The target is a Kazal-like domain-containing protein from Bacteroidota, and the sequence here may be just one domain of it. The site is a short helix, a neighbouring strand and nearby loops. The binder is a nanobody, numbered sequentially along its chain.

Target: MKTPHKLSFFALLITIFMLMGCEREAAVIIPKCVERPQPNCYCPMVYDPVCGCNGVTYSNGCVAGCNGIVDYTKGACNSNHNTM

Starting nanobody: QVQLQESGGGLVQAGGSLRLSCAASERTDSNYYMGWFRQGPGKEREFAAAIMWSVGLAYYADSVKGRFTISRDNDKNTVYLQMNSLKPDDTAVYYCAAYEPGPTVRLRDPSTYDYWGQGTQVTVSS

Computed backbone of the complex, before any changes:
Amino acid sequence: MKTPHKLSFFALLITIFMLMGCEREAAVIIPKCVERPQPNCYCPMVYDPVCGCNGVTYSNGCVAGCNGIVDYTKGACNSNHNTM
Amino acid sequence: QVQLQESGGGLVQAGGSLRLSCAASERTDSNYYMGWFRQGPGKEREFAAAIMWSVGLAYYADSVKGRFTISRDNDKNTVYLQMNSLKPDDTAVYYCAAYEPGPTVRLRDPSTYDYWGQGTQVTVSS
Repeated sequence: MKTPHKLSFFALLITIFMLMGCEREAAVIIPKCVERPQPNCYCPMVYDPVCGCNGVTYSNGCVAGCNGIVDYTKGACNSNHNTM
Repeated sequence: QVQLQESGGGLVQAGGSLRLSCAASERTDSNYYMGWFRQGPGKEREFAAAIMWSVGLAYYADSVKGRFTISRDNDKNTVYLQMNSLKPDDTAVYYCAAYEPGPTVRLRDPSTYDYWGQGTQVTVSS
């Protein structure tokens, strides 16, 4: 006496959902760290450098923000470690 | 100790507008960041908008860009969120948050914010 096995039944259901194939992980690589300069953005002339997530050194956090960079660390970016 | 108090939440019809306010009890530095996060039903808290206090520059999540406007009042340590063209998907608890920047600034990351308000409910009916 053979019984149809349900182990394939669950596997088939999962496979059918995967065959809906129109779903892609839209790995929409949104550029998270791209400059977007702002018009009429004024910053004090204060040197307190920051390193933007884009690897660019800005003279201070205000200047980074005026360029649309809001992810950064205090201090200038390192210029070239290989010359040491 | 900074305390944040939100106001202006409520019930509004789709397509309508609301203005949220968040007053801070004190500010310690001109480099203060303030923003709005929201948590919808069954969702995680997500970034909506923030302002770099020193220059008044505003930043928005893509889901609200063009509909929401963040602004500030320097005299009252207050930020506002003008929410226009509201949709049912905007239904959430809206939290005001603030922090002073440390060595690393991540404006959109809720884990970097030190001070949080109690939240104000915004409900958008269809």

Every structure and binding change below is a computed prediction, not a measurement.

At the start, the nanobody's CDR2 covers the target's helix at Cys62 and Gly65 and reaches loop residues Gln38 and Cys41. CDR3 runs along target residues Val70 to Lys74, making backbone hydrogen bonds, while Tyr33 in CDR1 hydrogen-bonds to target Tyr72. All swaps are on the nanobody, and each trial is built on and compared with the best design so far, the incumbent.

## Trial 1: position 57

With Leu57 to Val in CDR2, predicted affinity matches the incumbent's. Leucine rests against target Gln38 and Cys41, while the shorter valine reaches only Cys41. The Gln38 contact seems cheap to lose, but nothing is gained, so leucine stays.

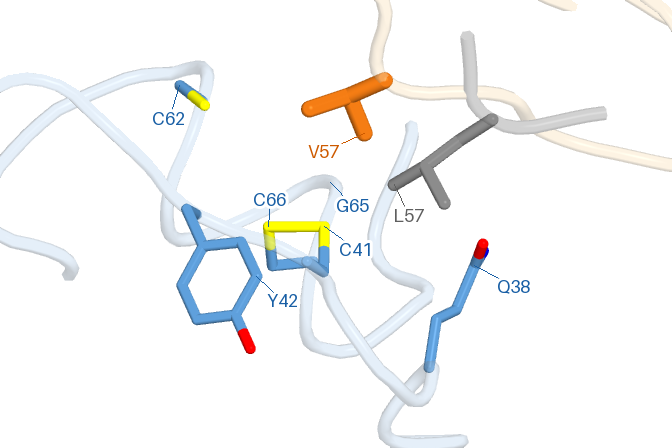
Leu57 to Val near target Gln38 and Cys41, with the old side chain gray, the new one orange and target residues blue. Here and below, any dashes link polar atoms that lie close in one sampled model; the text follows the consensus of the predictions, so the two can differ.

## Trial 2: positions 104 and 106

The modelled complex suggests that Thr104 to Asn with Arg106 to Val, both in CDR3, loosens binding. In the incumbent, Thr104 sits against target Thr73 and Arg106 grazes Val70 and Asp71. The variant cannot be placed reliably. Losing threonine's branched shape or a positive charge near Asp71 could each matter.

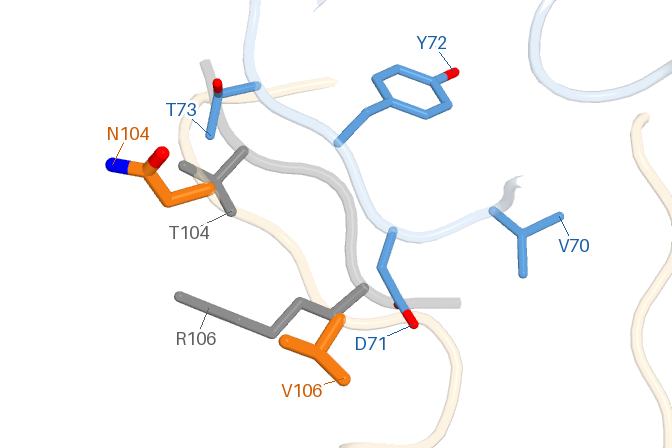
Thr104 to Asn and Arg106 to Val, laid onto the earlier pose beside target Val70 to Thr73.

## Trial 3: positions 57 and 104

The interaction made by Leu57 to Val plus Thr104 to Val is predicted to keep the incumbent's strength. This time Val57 touches both target Gln38 and Cys41, and Val104 keeps the Thr73 contact. Valine is shaped like threonine, so the tie suggests that the hydroxyl is dispensable. Neither swap is adopted.

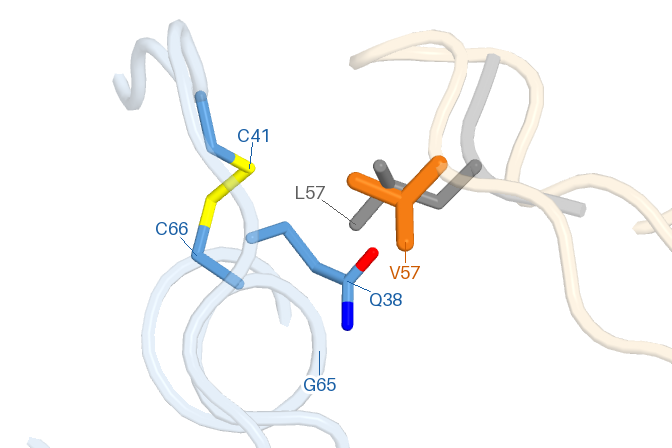
Leu57 to Val beside target Gln38 and Cys41.

## Trial 4: positions 52 and 105

If the binder takes Met52 to Leu and Val105 to Ile, its complex is expected to form less readily. Met52 lies on the target's helix at Cys62 and Gly65, and Val105 both leans on Tyr72 and hydrogen-bonds to its backbone. No dependable pose emerges. Both swaps stay hydrophobic, so shape may be the trouble, at either position.

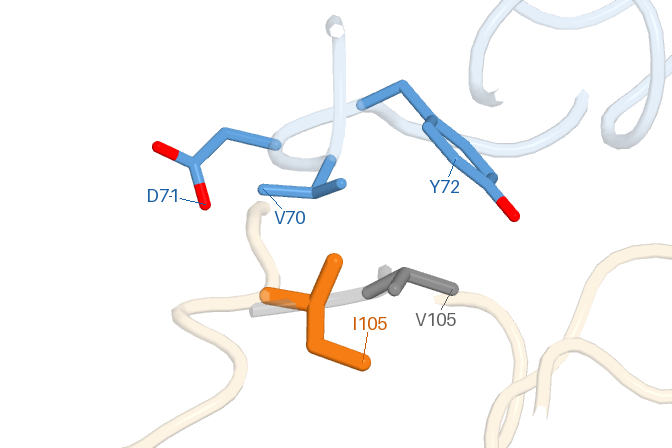
Val105 to Ile beside target Val70, Asp71 and Tyr72.

## Trial 5: position 111

Here's the deal with Ser111 to Glu: it is predicted to bind about the same. Neither side chain makes lasting contact with the target, so the added charge in this part of CDR3 probably has little to act on. Serine stays.

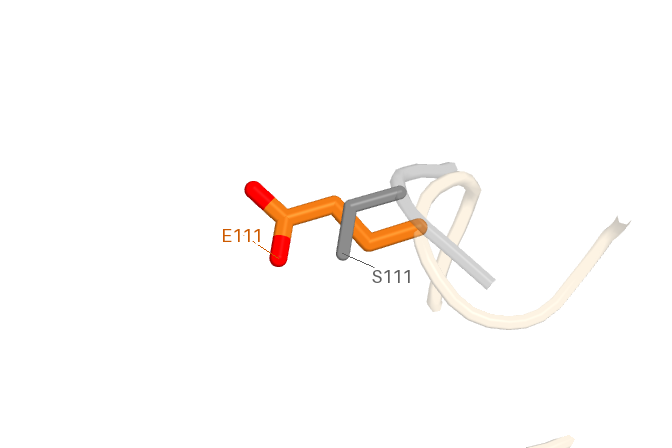
Ser111 to Glu, with no target residue close enough to draw.

## Trial 6: position 106

Arg106 to Lys leaves predicted affinity level with the incumbent's. Arginine only brushes target Val70 and Asp71, whereas lysine settles against Asp71. Both keep a positive charge near that acidic residue, which may make them interchangeable. Arginine stays.

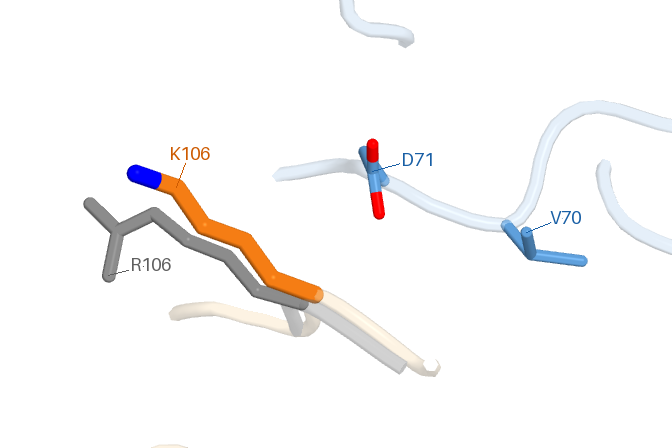
Arg106 to Lys beside target Val70 and Asp71.

## Trial 7: positions 57 and 103

The model suggests that Leu57 to Val with Pro103 to Ile leaves binding about unchanged. Val57 touches target Cys41 but not Gln38, and the nanobody's Tyr59 picks up packing against Gly65. Ile103 keeps proline's backbone hydrogen bond to target Lys74, which makes sense for a bond that needs no side chain. The incumbent stands.

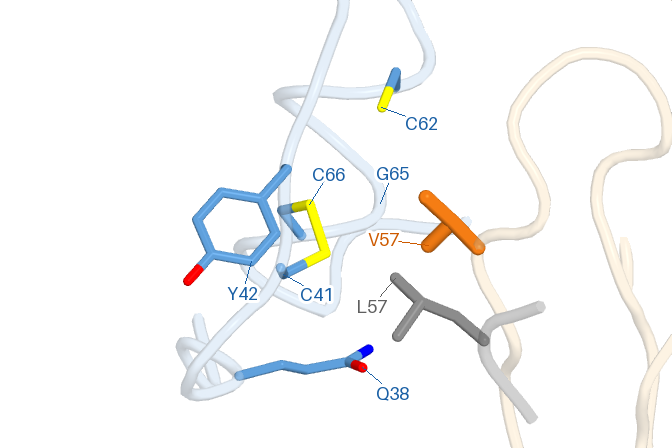
Leu57 to Val near target Gln38, Cys41 and Gly65.

## Trial 8: position 102

The interaction made by Gly102 to Trp is predicted to lose strength against the incumbent. Glycine just skims target Lys74, and the tryptophan variant has no trustworthy pose. The large ring may not fit, or CDR3 may need glycine's flexibility to approach the strand.

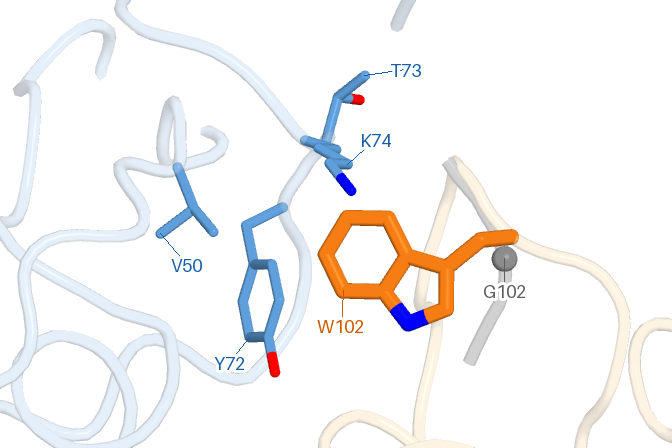
Gly102 to Trp near target Val50, Tyr72, Thr73 and Lys74.

## Trial 9: position 55

If the binder takes Val55 to Asp, the complex is expected to form less readily. Valine sits against target Cys62, and the variant's placement is uncertain. A likely reason is that aspartate would have to give up water to face a nonpolar sulfur that cannot offset its charge.

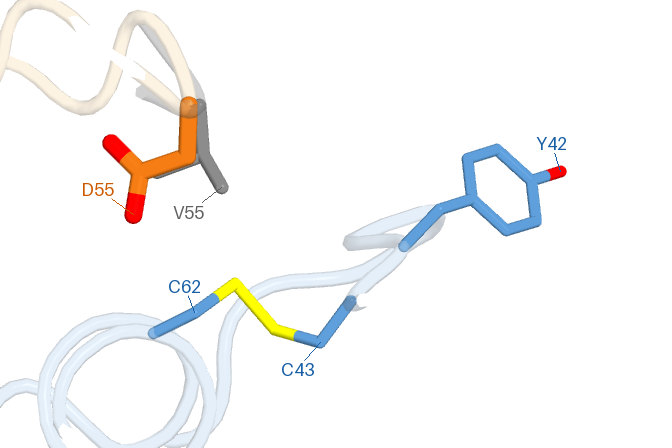
Val55 to Asp, laid onto the earlier pose near target Tyr42, Cys43 and Cys62.

## Trial 10: positions 105 and 107

Take Val105 to Lys with Leu107 to Ala: the pair is predicted to bind worse. The original residues pack against target Tyr72 and Val70 respectively, and each hydrogen-bonds to its partner's backbone. The variant has no reliable pose. One swap adds charge and the other removes nonpolar bulk, and either could be responsible.

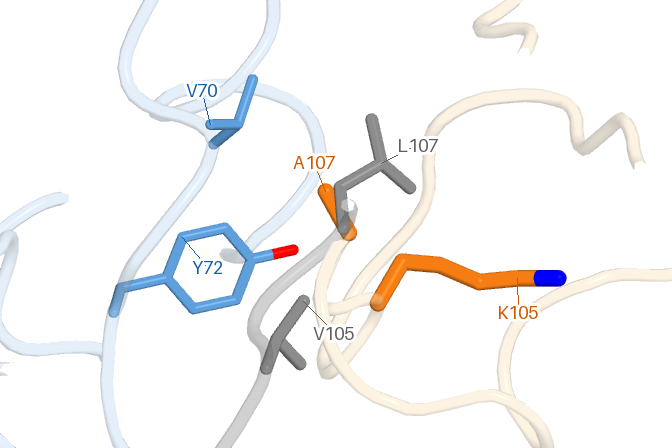
Val105 to Lys and Leu107 to Ala beside target Val70 and Tyr72.

## Trial 11: position 107

With Leu107 to Ser, predicted affinity falls below the incumbent's. Leucine covers target Val70, and without it the model cannot settle on a complex. Serine could in principle make the same backbone bond, so the lost hydrophobic packing is the likelier cause.

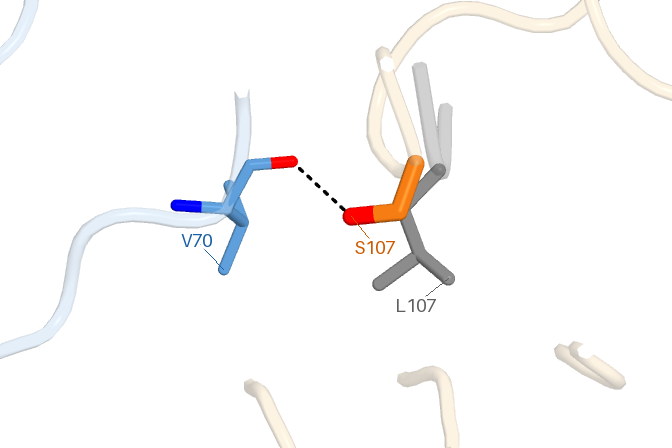
Leu107 to Ser beside target Val70.

## Trial 12: position 99

The modelled complex suggests that Tyr99 to Phe tightens binding by a large margin. Neither residue has a persistent target contact, and the nanobody's Tyr33 actually loses its hydrogen bond to target Tyr72. The contacts don't explain the gain, though removing the hydroxyl might change how CDR3 sits. This variant becomes the incumbent.

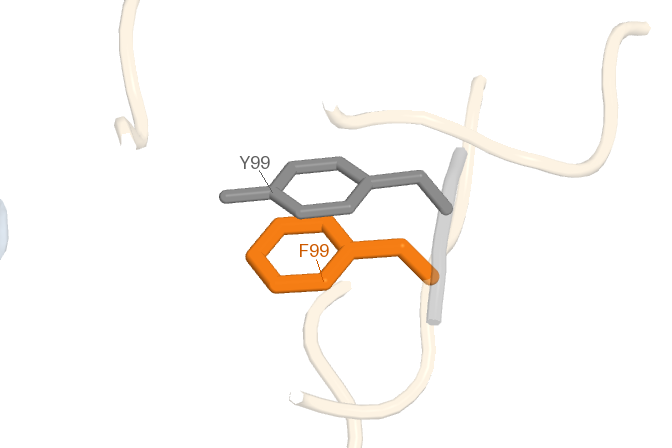
Tyr99 to Phe, with no target residue close enough to draw.

## Trial 13: position 105

The interaction made by Val105 to Leu is predicted to be much weaker than the new incumbent's. Leucine keeps the packing and backbone bond with target Tyr72 and also reaches Val70, while the nanobody's Val55 gains contact with Cys62. However, Met52 comes off target Gly65, and Leu107 loses a backbone hydrogen bond to Asp71 that the incumbent has. The longer side chain seems to push its neighbours out of place.

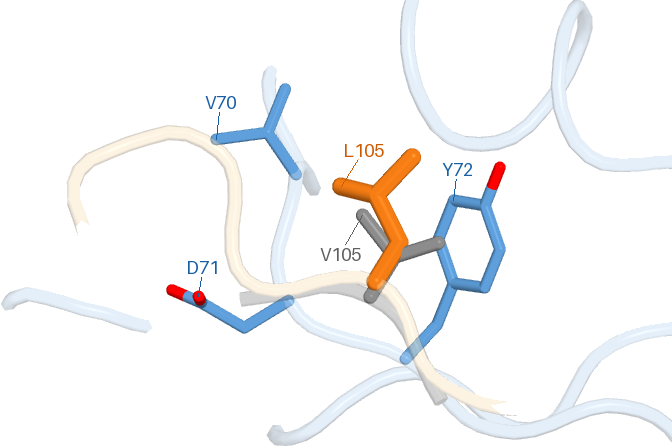
Val105 to Leu beside target Val70, Asp71 and Tyr72.

## Trial 14: position 59

If the binder takes Tyr59 to Ile in CDR2, the complex is expected to form far less readily. Isoleucine still touches target Val70 but cannot make tyrosine's hydrogen bond to the Gly65 backbone. The nanobody's Tyr33 regains its bond to Tyr72 without rescuing the design. Tyrosine's reach and hydroxyl probably help anchor CDR2 to the helix.

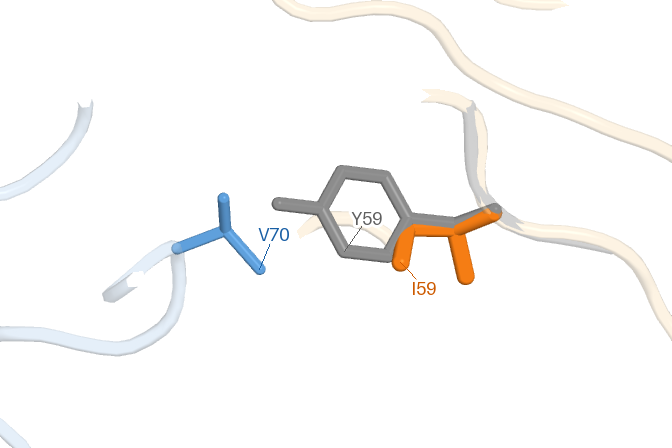
Tyr59 to Ile near target Val70, with the old binder laid onto the new pose.

## Trial 15: positions 104 and 107

Here's the deal with Thr104 to Ser plus Leu107 to Ile: it is predicted to bind far worse. Ile107 retains leucine's packing on target Val70 and its hydrogen bonds to Val70 and Asp71. Ser104, lacking threonine's methyl, trades firm contact with Thr73 for a light brush against Tyr72 and Thr73. That makes serine a suspect, but isoleucine's different branching could also contribute.

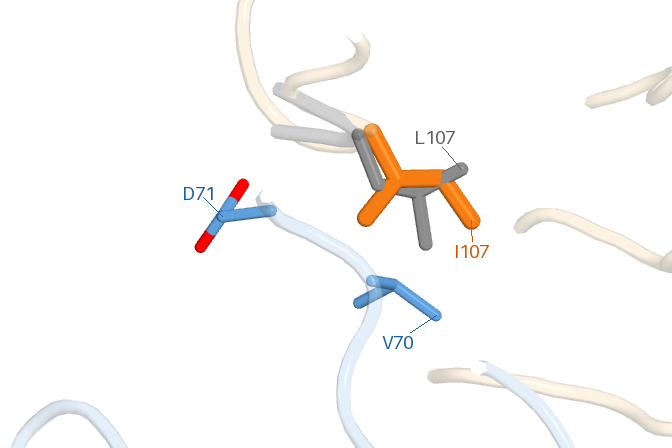
Leu107 to Ile beside target Val70 and Asp71.

## Trial 16: position 107

With Leu107 to Tyr, predicted affinity drops far below the incumbent's. Leucine packs against target Val70 and bonds to Val70 and Asp71, whereas the variant has no credible pose. Since small serine also fared worse, this spot appears to need a well-fitted aliphatic side chain.

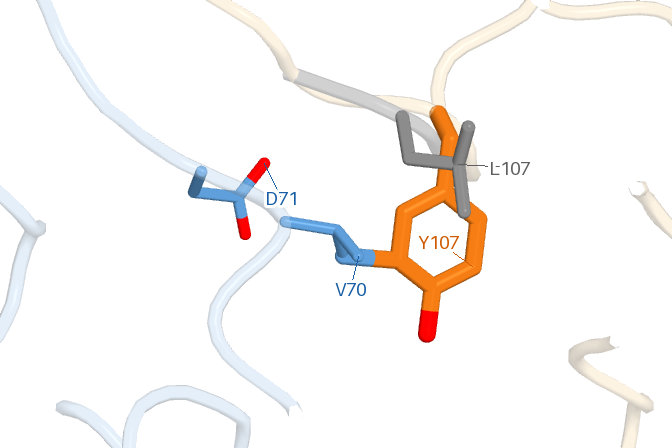
Leu107 to Tyr beside target Val70 and Asp71.

## Trial 17: positions 54 and 104

The model suggests that Ser54 to Pro with Thr104 to Ser greatly loosens binding. Position 54 loses its faint contact with target Cys62, and Ser104 again only grazes Tyr72 and Thr73. Two large losses now share Ser104, which strengthens the suspicion without proving it, since proline could also distort CDR2.

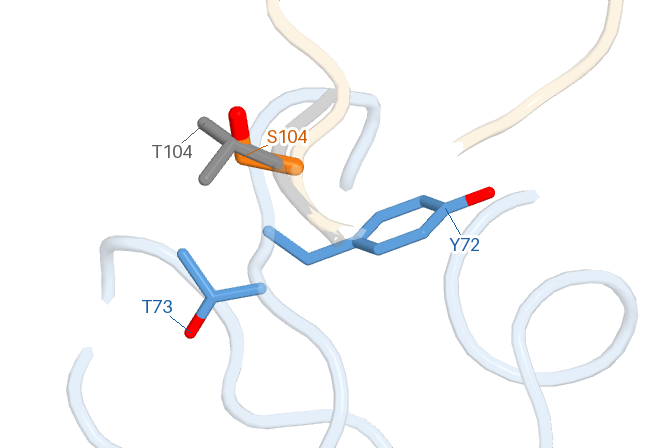
Thr104 to Ser beside target Tyr72 and Thr73.

## Trial 18: positions 57 and 104

The interaction made by Leu57 to Ile plus Thr104 to Val is predicted to gain strength over the incumbent. In the incumbent, Leu57 touches only target Gln38, while isoleucine reaches Cys41 too. Val104 keeps the Thr73 contact with a fully nonpolar side chain. Snugger packing is a plausible explanation, but neither swap is tested alone, so they share the credit. Both carry forward.

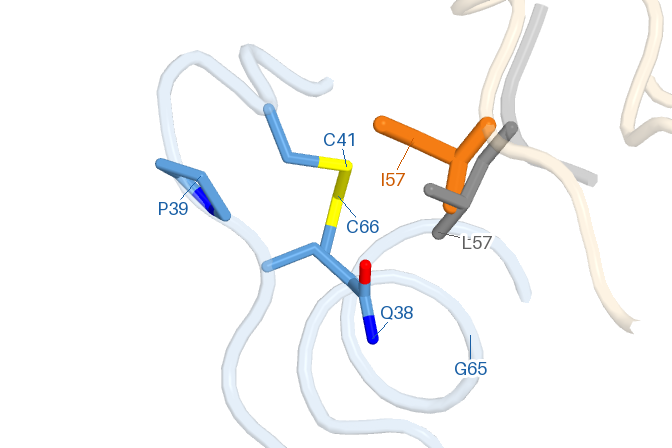
Leu57 to Ile beside target Gln38, Pro39 and Cys41.

## Trial 19: position 105

If the binder takes Val105 to Tyr, the complex is expected to form far less readily. Valine packs against target Tyr72 and bonds to its backbone, and the variant cannot be positioned with confidence. As with leucine, the extra bulk probably crowds this spot. Valine stays.

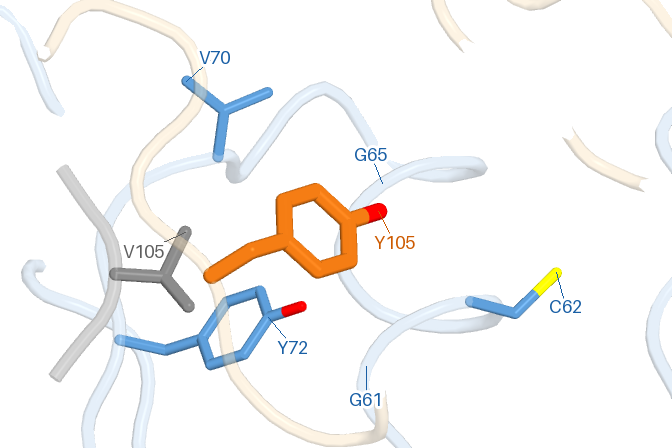
Val105 to Tyr near target Gly61, Cys62, Gly65, Val70 and Tyr72.

## The resulting design

The best design carries Tyr99 to Phe, Leu57 to Ile and Thr104 to Val. It is predicted to bind far better than the start, with moderate confidence in the modelled interface.

Final nanobody: QVQLQESGGGLVQAGGSLRLSCAASERTDSNYYMGWFRQGPGKEREFAAAIMWSVGIAYYADSVKGRFTISRDNDKNTVYLQMNSLKPDDTAVYYCAAFEPGPVVRLRDPSTYDYWGQGTQVTVSS

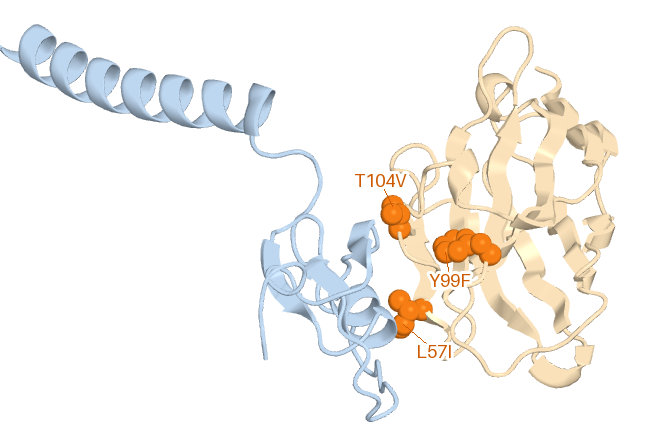
The whole final complex, with the target pale blue, the binder pale orange and side chains that differ from the start as orange spheres.

## What this target wants

The predictions favor a CDR3 that follows the target's strand, with backbone hydrogen bonds from nanobody positions 103, 105 and 107 to Lys74, Tyr72 and Val70. Compact nonpolar side chains support it: Val105 on Tyr72, Leu107 on Val70, and Val104 (or threonine) on Thr73. In the final model, the nanobody's Arg108 adds a salt bridge to target Asp71, though that position was never varied.

In CDR2, they favor Met52 and Val55 against the helix at target Cys62, an aliphatic residue such as Ile57 against Gln38 and Cys41, and Tyr59 bonding to the Gly65 backbone. Away from the contacts, they strongly prefer Phe99 to tyrosine.

They argue against larger residues at nanobody positions 102 and 105, aspartate at 55, isoleucine at 59, serine or tyrosine at 107, and probably serine at 104. Even a swap that stays hydrophobic can carry a large predicted cost here, so match the shape as well as the chemistry.